# Reshaping a minibinder against PerR

A proline at the start of a helix marks the middle of this site on PerR, the peroxide-responsive repressor from Acidithrix. Two methionines lie a turn away, and charged residues line the rim.

The target sequence: MNSDSRASLFSEKESVDPAARIRAAGARVTPARMMVLETIIRSNGHLSTEEIFSAVGAINSEIHLSTIYRALETLEEIGIVEHVHLGHGKAIYHLSENLHQHLVCESCGSTLEAPPDLSARLELELSARLGFHIRAYHFSILGICQKCWNENNSTEKSKQPQEEETL

The starting 78-residue minibinder: NEEDIQKIKDLAKEAAASGDENVKKIGKYTLFGLGYYYYFKYNEPFDFSYDFDFDEDEFTDEDEEILLRTYYLIRALL

Predicted structure:
Amino acid sequence: MNSDSRASLFSEKESVDPAARIRAAGARVTPARMMVLETIIRSNGHLSTEEIFSAVGAINSEIHLSTIYRALETLEEIGIVEHVHLGHGKAIYHLSENLHQHLVCESCGSTLEAPPDLSARLELELSARLGFHIRAYHFSILGICQKCWNENNSTEKSKQPQEEETL
Amino acid sequence: NEEDIQKIKDLAKEAAASGDENVKKIGKYTLFGLGYYYYFKYNEPFDFSYDFDFDEDEFTDEDEEILLRTYYLIRALL
Repeated sequence: MNSDSRASLFSEKESVDPAARIRAAGARVTPARMMVLETIIRSNGHLSTEEIFSAVGAINSEIHLSTIYRALETLEEIGIVEHVHLGHGKAIYHLSENLHQHLVCESCGSTLEAPPDLSARLELELSARLGFHIRAYHFSILGICQKCWNENNSTEKSKQPQEEETL
Repeated sequence: NEEDIQKIKDLAKEAAASGDENVKKIGKYTLFGLGYYYYFKYNEPFDFSYDFDFDEDEFTDEDEEILLRTYYLIRALL
């Protein structure tokens, strides 16, 4: 790990050693913790519990889902990973140093991850304009994806949407 | 090479079946390290014995030491 833990961890993803990371955070290194953390490091920074379980099961087919949950709980407690809730009740796990915002379509539930440069731009603008320093992202931005936007515009223009006024 | 890795795998399986607790742990964590390495480097599955228990409730400082030593040895062998 180098001079800026957030930027350095992201930029040196291929050289990160999960065992060293867990030990540096003050927790015991176990096989489950190593497998879970390596899986998250090698992803694009967002994985459901089911995706983590599937990847870890390829290494050890006898692993229990409860073992995965306990490993995630420990990694989260020591500050290595975080989760965010998406609009369909799903939880996505990622490294704490990865500042990602999730964009969720309210109509179809599709999910986009904001590119890191846009998330960094948000941090810079908040710091520059307000003196506010983002520590972590724990929220989703809700909206309408392009596909649903196009469908809604072609369909909704023929309907009357004044339900609030009829109360 | 592949022959050396297969010999290590066979010895690790024999060690994992040992009645000696330290020998058993060495065998189990060697198999783990091989499976971990092949999956993440070569995207290849590695079948483990059914007796592996990775629950932290029974995981000691001695377990961690053996795990880390075998992990780093396997990484050095590539």

That proline is target P31, and the methionines are M34 and M35. The binder's second helix covers them and reaches target I59, a long loop passes target N60, and the third helix runs from target R28 to D17.

All structures and effects here are computed rather than measured, with each outcome drawn from a comparison of predicted interfaces. Every variant carries several binder replacements and is judged against the parent sequence, the best design so far.

1. Would N22K, Y36F, Y50I and F59M be a step backward for this binder? No, the prediction is more like standing still. Binder position 36 gives up its hydrogen bond to target E38 but still covers the methionines. In the loop, M59 stays against target T30 and P31, while binder T60 takes over the backbone hydrogen bond to target R28. The parent sequence stays.

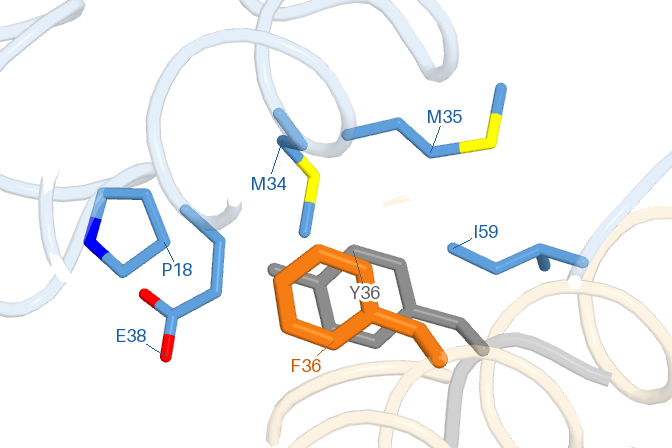
Y36F beside target M34, M35 and E38, with the old side chain gray, the new one orange and target residues blue. These views use one predicted model apiece and draw its polar contacts as dashes; the text goes by what most predictions agree on, which may be fewer bonds.

2. What is the best estimate of whether Y36F, Y37H, E56D and L78F strengthen, weaken or preserve binding? They strengthen it, by this estimate. F36 keeps the ring's packing, and D56 trades a salt bridge with target R33 for a backbone hydrogen bond to target R28. Binder positions 37 and 78 make no lasting contact, so the source of the gain is unclear. All four enter the parent sequence.

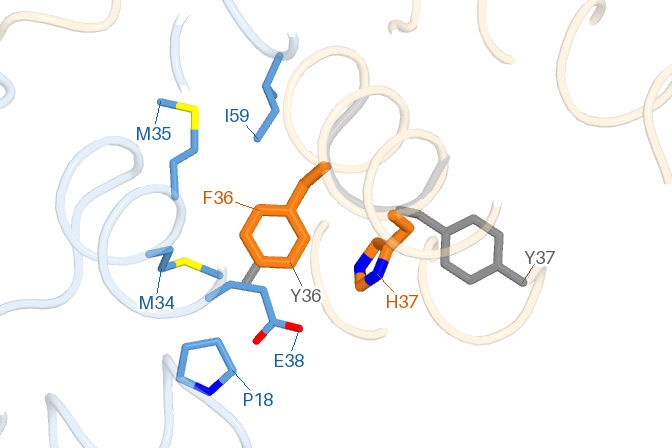
Y36F and Y37H, shown with target M34, M35 and E38.

3. Is the variant with F32Y, D51E, E64P and Y72F expected to keep, gain or lose binding? It is likely to lose a great deal, and no reliable complex emerges. Proline may disrupt the third helix while removing binder E64's hydrogen bond to the target V29 backbone. Y72F also deletes the hydroxyl available to target D17, so the blame cannot be assigned.

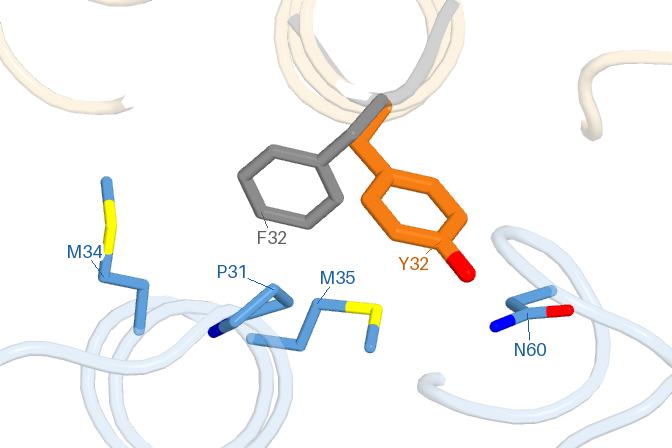
F32Y laid onto the earlier pose, near target P31, M34 and M35.

4. What is the predicted effect of F46K, L67D, L68N and Y72I on binding? Negative, and strongly so. Binder L67 lies against target V29, T30, P31 and M34, whereas aspartate retains only P31. N68 loses target V29, and I72 loses target D17. Putting polar groups on this largely nonpolar patch is probably costly.

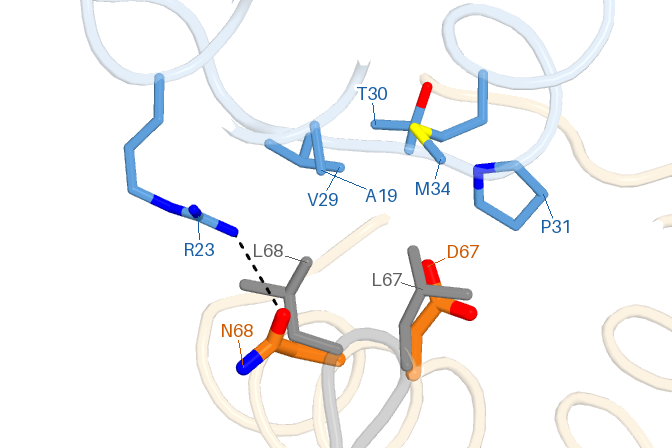
L67D and L68N facing target R23, V29, P31 and M34.

5. If Y29I, F40N, T60Q and D61W were adopted, would they be worth keeping? No, predicted binding declines sharply. N40 gains a hydrogen bond to target E38 but loses the ring's packing against target T39 and I59. W61 still touches target R28, without the salt bridge. The new polar contact appears to be poor compensation.

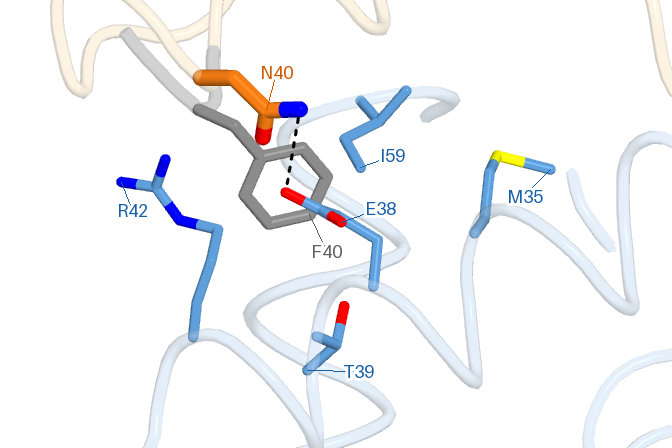
F40N among target E38, T39, R42 and I59.

6. Do F40Y, E64K, L67Y and Y71H favor or disfavor binding? They heavily disfavor it in the prediction, which finds no convincing placement for the binder. The old contacts suggest reasons: K64 would bring positive charge close to target R28, and Y67 may be too bulky for the leucine's place beside target P31.

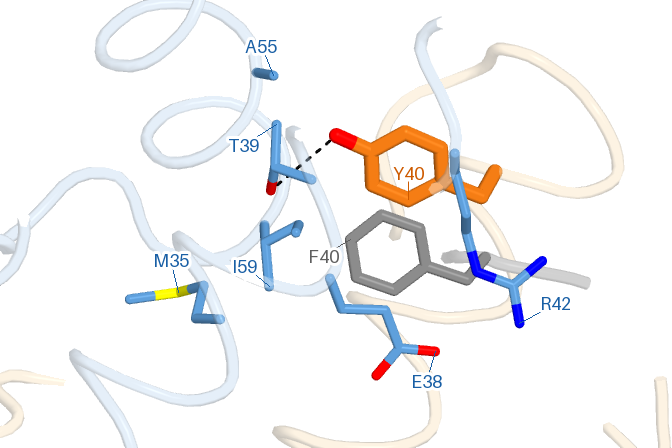
F40Y with target E38, T39, R42 and I59.

7. Would F32W, D53F, D56L and E64R be a step backward? Yes, modelled binding worsens greatly, and the binder's position becomes uncertain. Three acidic side chains disappear, including binder D53, which pairs with target R70 and hydrogen-bonds to target H64 and T67. Losing negative charge along an arginine-rich rim is a plausible cause.

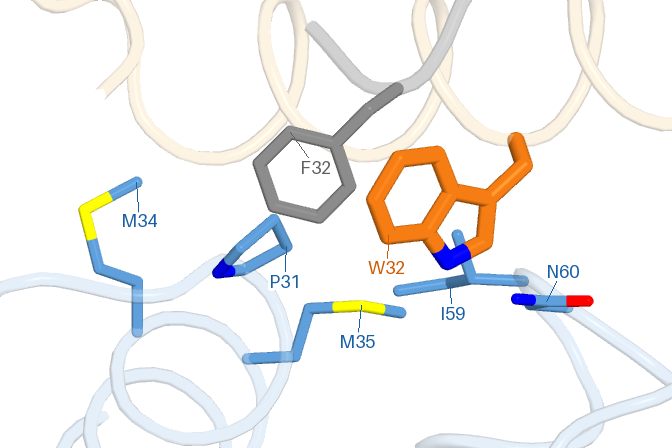
F32W beside target P31, M34 and M35.

8. At a best estimate, do D56N, F59Y, E64R and Y71E strengthen, weaken or preserve binding? They weaken it severely, by this estimate. The binder shifts: R64 leaves target R28 and V29 to pair with target D17, Y59 moves toward target A19, and E71 loses target M34. The two altered charges in the third helix may drive this rearrangement, which also costs the second helix some packing.

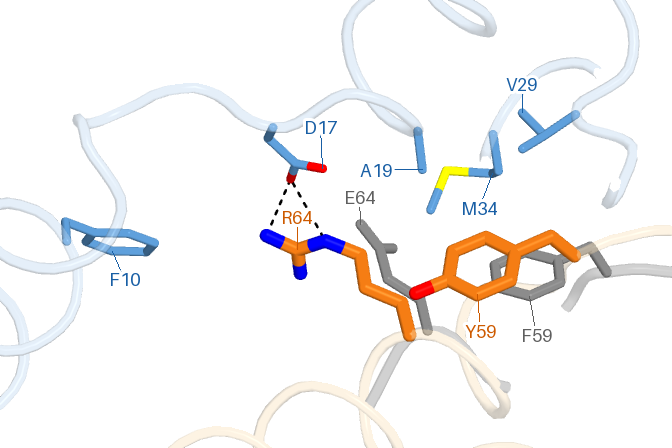
F59Y and E64R near target D17, A19, V29 and M34, with the old binder laid onto the new pose.

9. Should we expect F40M, F48Y, F59Q and T60Y to keep, gain or lose binding? This variant is likely to lose binding. M40 preserves much of the phenylalanine's packing but misses target T39, and Y48 leaves target I59. Q59 no longer rests on target T30 and P31, a surface that seems to prefer a nonpolar partner.

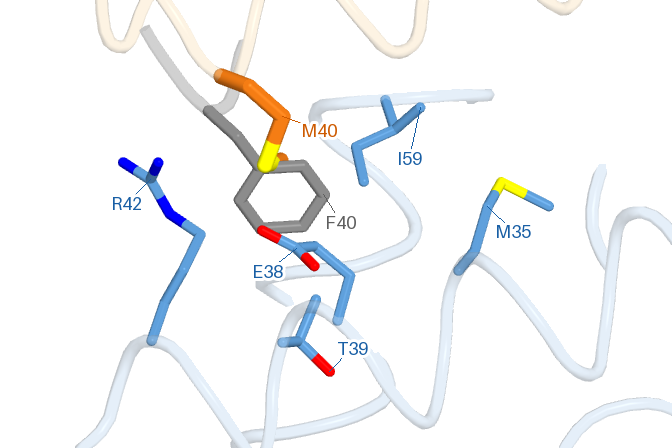
F40M among target E38, T39, R42 and I59.

10. What is the computed effect of F32W, Y50F, L68M and R75W on binding? Neutral. W32 covers the same target proline and methionines as before, M68 keeps target R23 and V29, and F50 and W75 settle against target I59 and D17, respectively. Tryptophan can evidently fit at 32, which points toward the other replacements in variant 7. The parent sequence is unchanged.

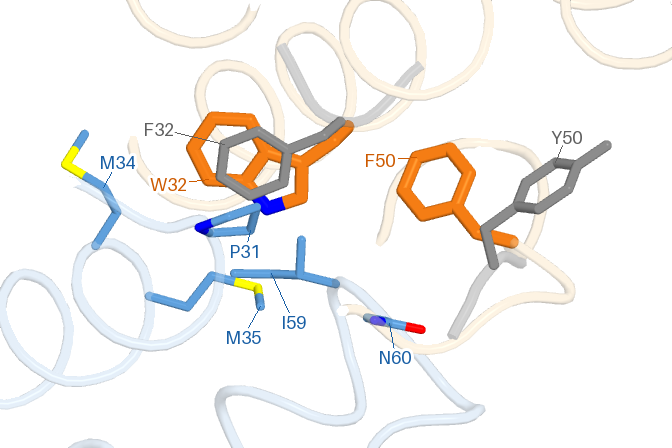
F32W and Y50F with target P31, M34, M35 and I59.

11. Would G35Q, F48P, D53T and F59M be worth keeping for binding purposes? Yes, predicted binding improves. Q35 reaches from the second helix to hydrogen-bond with target N60, and M59 holds target T30 and P31. P48 and T53 surrender contacts, but binder D51 now engages target N60, S61 and E62. The gain may come from this rearranged polar network, though no single replacement is isolated. All four join the parent sequence.

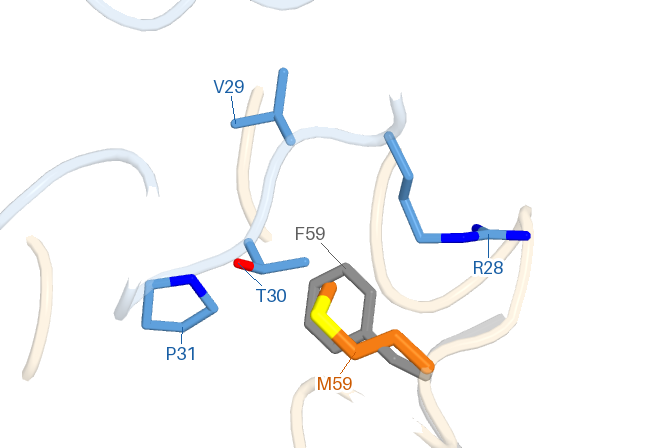
F59M alongside target R28, V29, T30 and P31.

12. Does the combination of F54L, D56P, T60L and L67M favor or disfavor binding? It is predicted to disfavor it. In the current parent sequence, D56 hydrogen-bonds to target T30 and the A32 backbone, and proline does neither. L60 drops the backbone hydrogen bond to target R28. Since L54 and M67 keep their packing partners, the polar losses look the likelier cause.

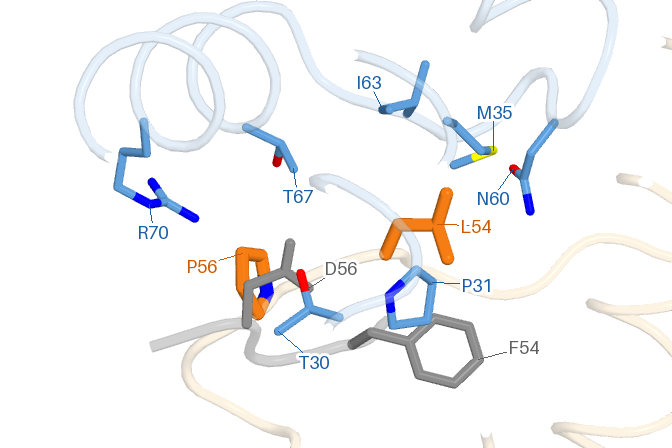
D56P and F54L near target T30, P31 and T67.

13. Would K7E, Q35M, F36P and D51S set this binder back? Yes, computed binding worsens dramatically. P36 loses both target methionines and probably distorts the second helix. The binder's new methionine at 35 touches target N60 without the hydrogen bond, while S51 gives up the bonds to target S61.

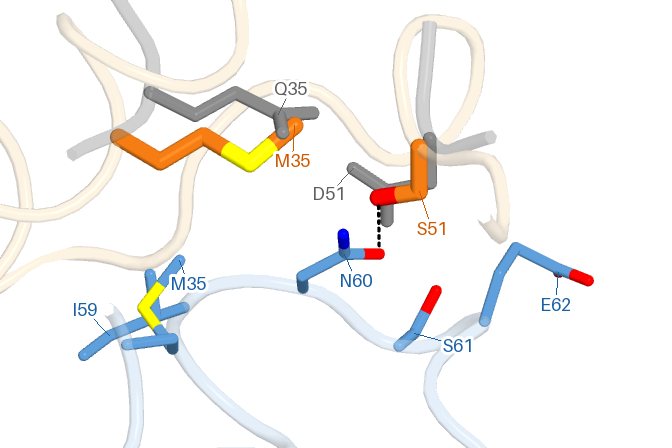
D51S and Q35M beside target I59, N60, S61 and E62.

14. Are Q35G, F36Y, D56E and R75K estimated to strengthen, weaken or preserve binding? They preserve it, by this estimate. G35 loses the hydrogen bond to target N60, and K75 the salt bridge to target D17. Y36 may compensate by bonding to target E38 and the M34 backbone, while E56 keeps the aspartate's hydrogen bonds. None is carried forward.

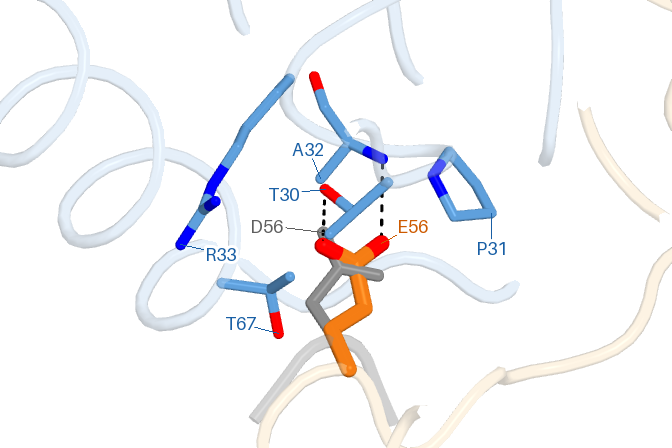
D56E next to target T30, P31 and A32.

15. Is a variant carrying Q35I, F54L, D61Y and L67V expected to keep, gain or lose binding? It is likely to lose binding. The shorter V67 reaches only target P31, Y61 forfeits the salt bridge with target R28, and I35 cannot hydrogen-bond to target N60. The loop's bonds to target N60 and S61 also go, so several losses may add up.

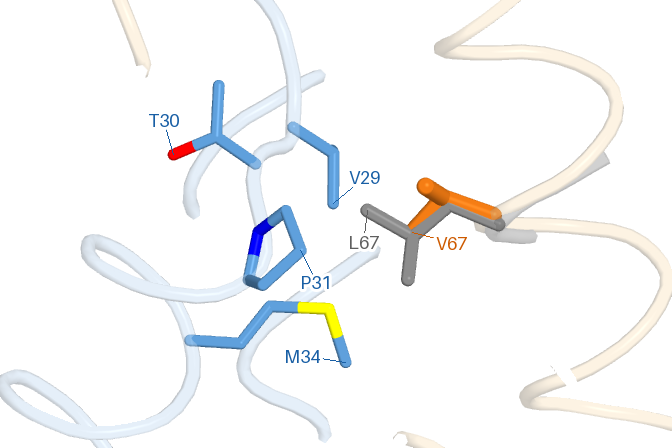
L67V facing target V29, T30, P31 and M34.

16. What verdict describes the modelled effect of F32M, F36A, D51L and D56S on binding? Negative. With both rings gone, M32 loses target M34, and A36 loses target M34, M35 and E38. L51 and S56 also shed the aspartates' hydrogen bonds, so thinner central packing and a looser loop could both contribute.

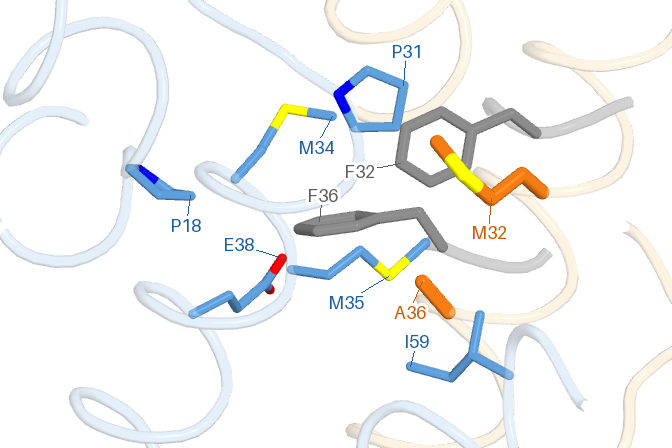
F32M and F36A with target P31, M34, M35 and E38.

17. If F32Q, Q35M, D56R and L67M were adopted, would they deserve to stay? No, predicted binding declines steeply, and the binder changes position. Q32 keeps target P31 but leaves the methionines, and R56 finds no steady partner, perhaps repelled by the target's nearby arginines. M67 again retains the leucine's contacts, making it a weaker suspect.

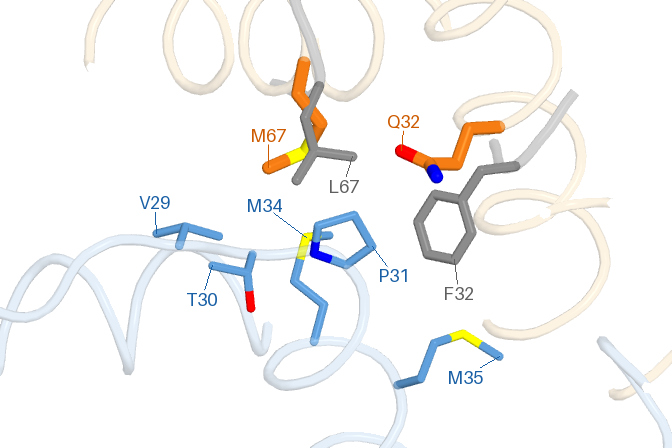
L67M and F32Q around target V29, P31, M34 and M35.

18. Do Y39H, D51S, Y71R and R75D favor or disfavor binding? They disfavor it, as modelled. R71 forms a salt bridge with target D17, but binder positions 72 and 75 both lose that residue, possibly because D75 brings a like charge. H39 loses target A58, and S51 again lets go of target S61.

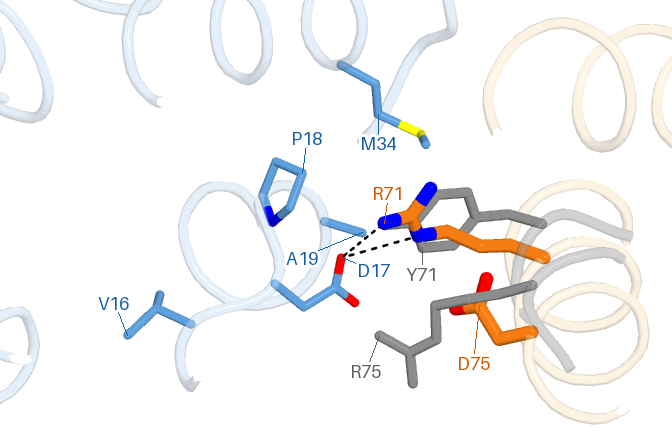
Y71R and R75D near target D17, A19 and M34.

The best design overall is variant 11, which adds G35Q, F48P, D53T and F59M to the Y36F, Y37H, E56D and L78F of variant 2. It is predicted to bind better than the start, with a confidently modelled interface.

Its sequence: NEEDIQKIKDLAKEAAASGDENVKKIGKYTLFGLQFHYYFKYNEPFDPSYDFTFDDDEMTDEDEEILLRTYYLIRALF

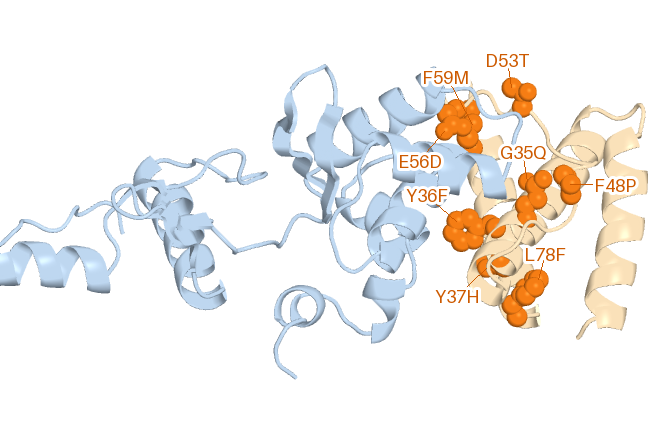
The final complex, with the target pale blue, the binder pale orange and side chains that differ from the start as orange spheres.

For this target, the predictions favor a nonpolar center built from binder positions 32, 36, 40, 59 and 67. Rings suit target P31, M34 and M35: phenylalanine or tryptophan at 32, and phenylalanine or tyrosine at 36. The best designs keep phenylalanine at 40 against target T39 and I59, methionine or phenylalanine at 59, and leucine at 67.

Around that center, they favor acidic binder side chains: D61 and E64 by target R28, aspartate or glutamate at 56 by target T30, and D51 by target S61. Binder Y71 and Y72 supply hydrogen bonds to target D17, while the contacts of binder Q35 and R75 appear negotiable.

Because replacements come in groups, these preferences are inferences. With that caution, the predictions argue against proline at helical positions 36 and 64, small or strongly polar residues in the nonpolar center, and positive charge at binder positions 56 and 64, near the target's arginines.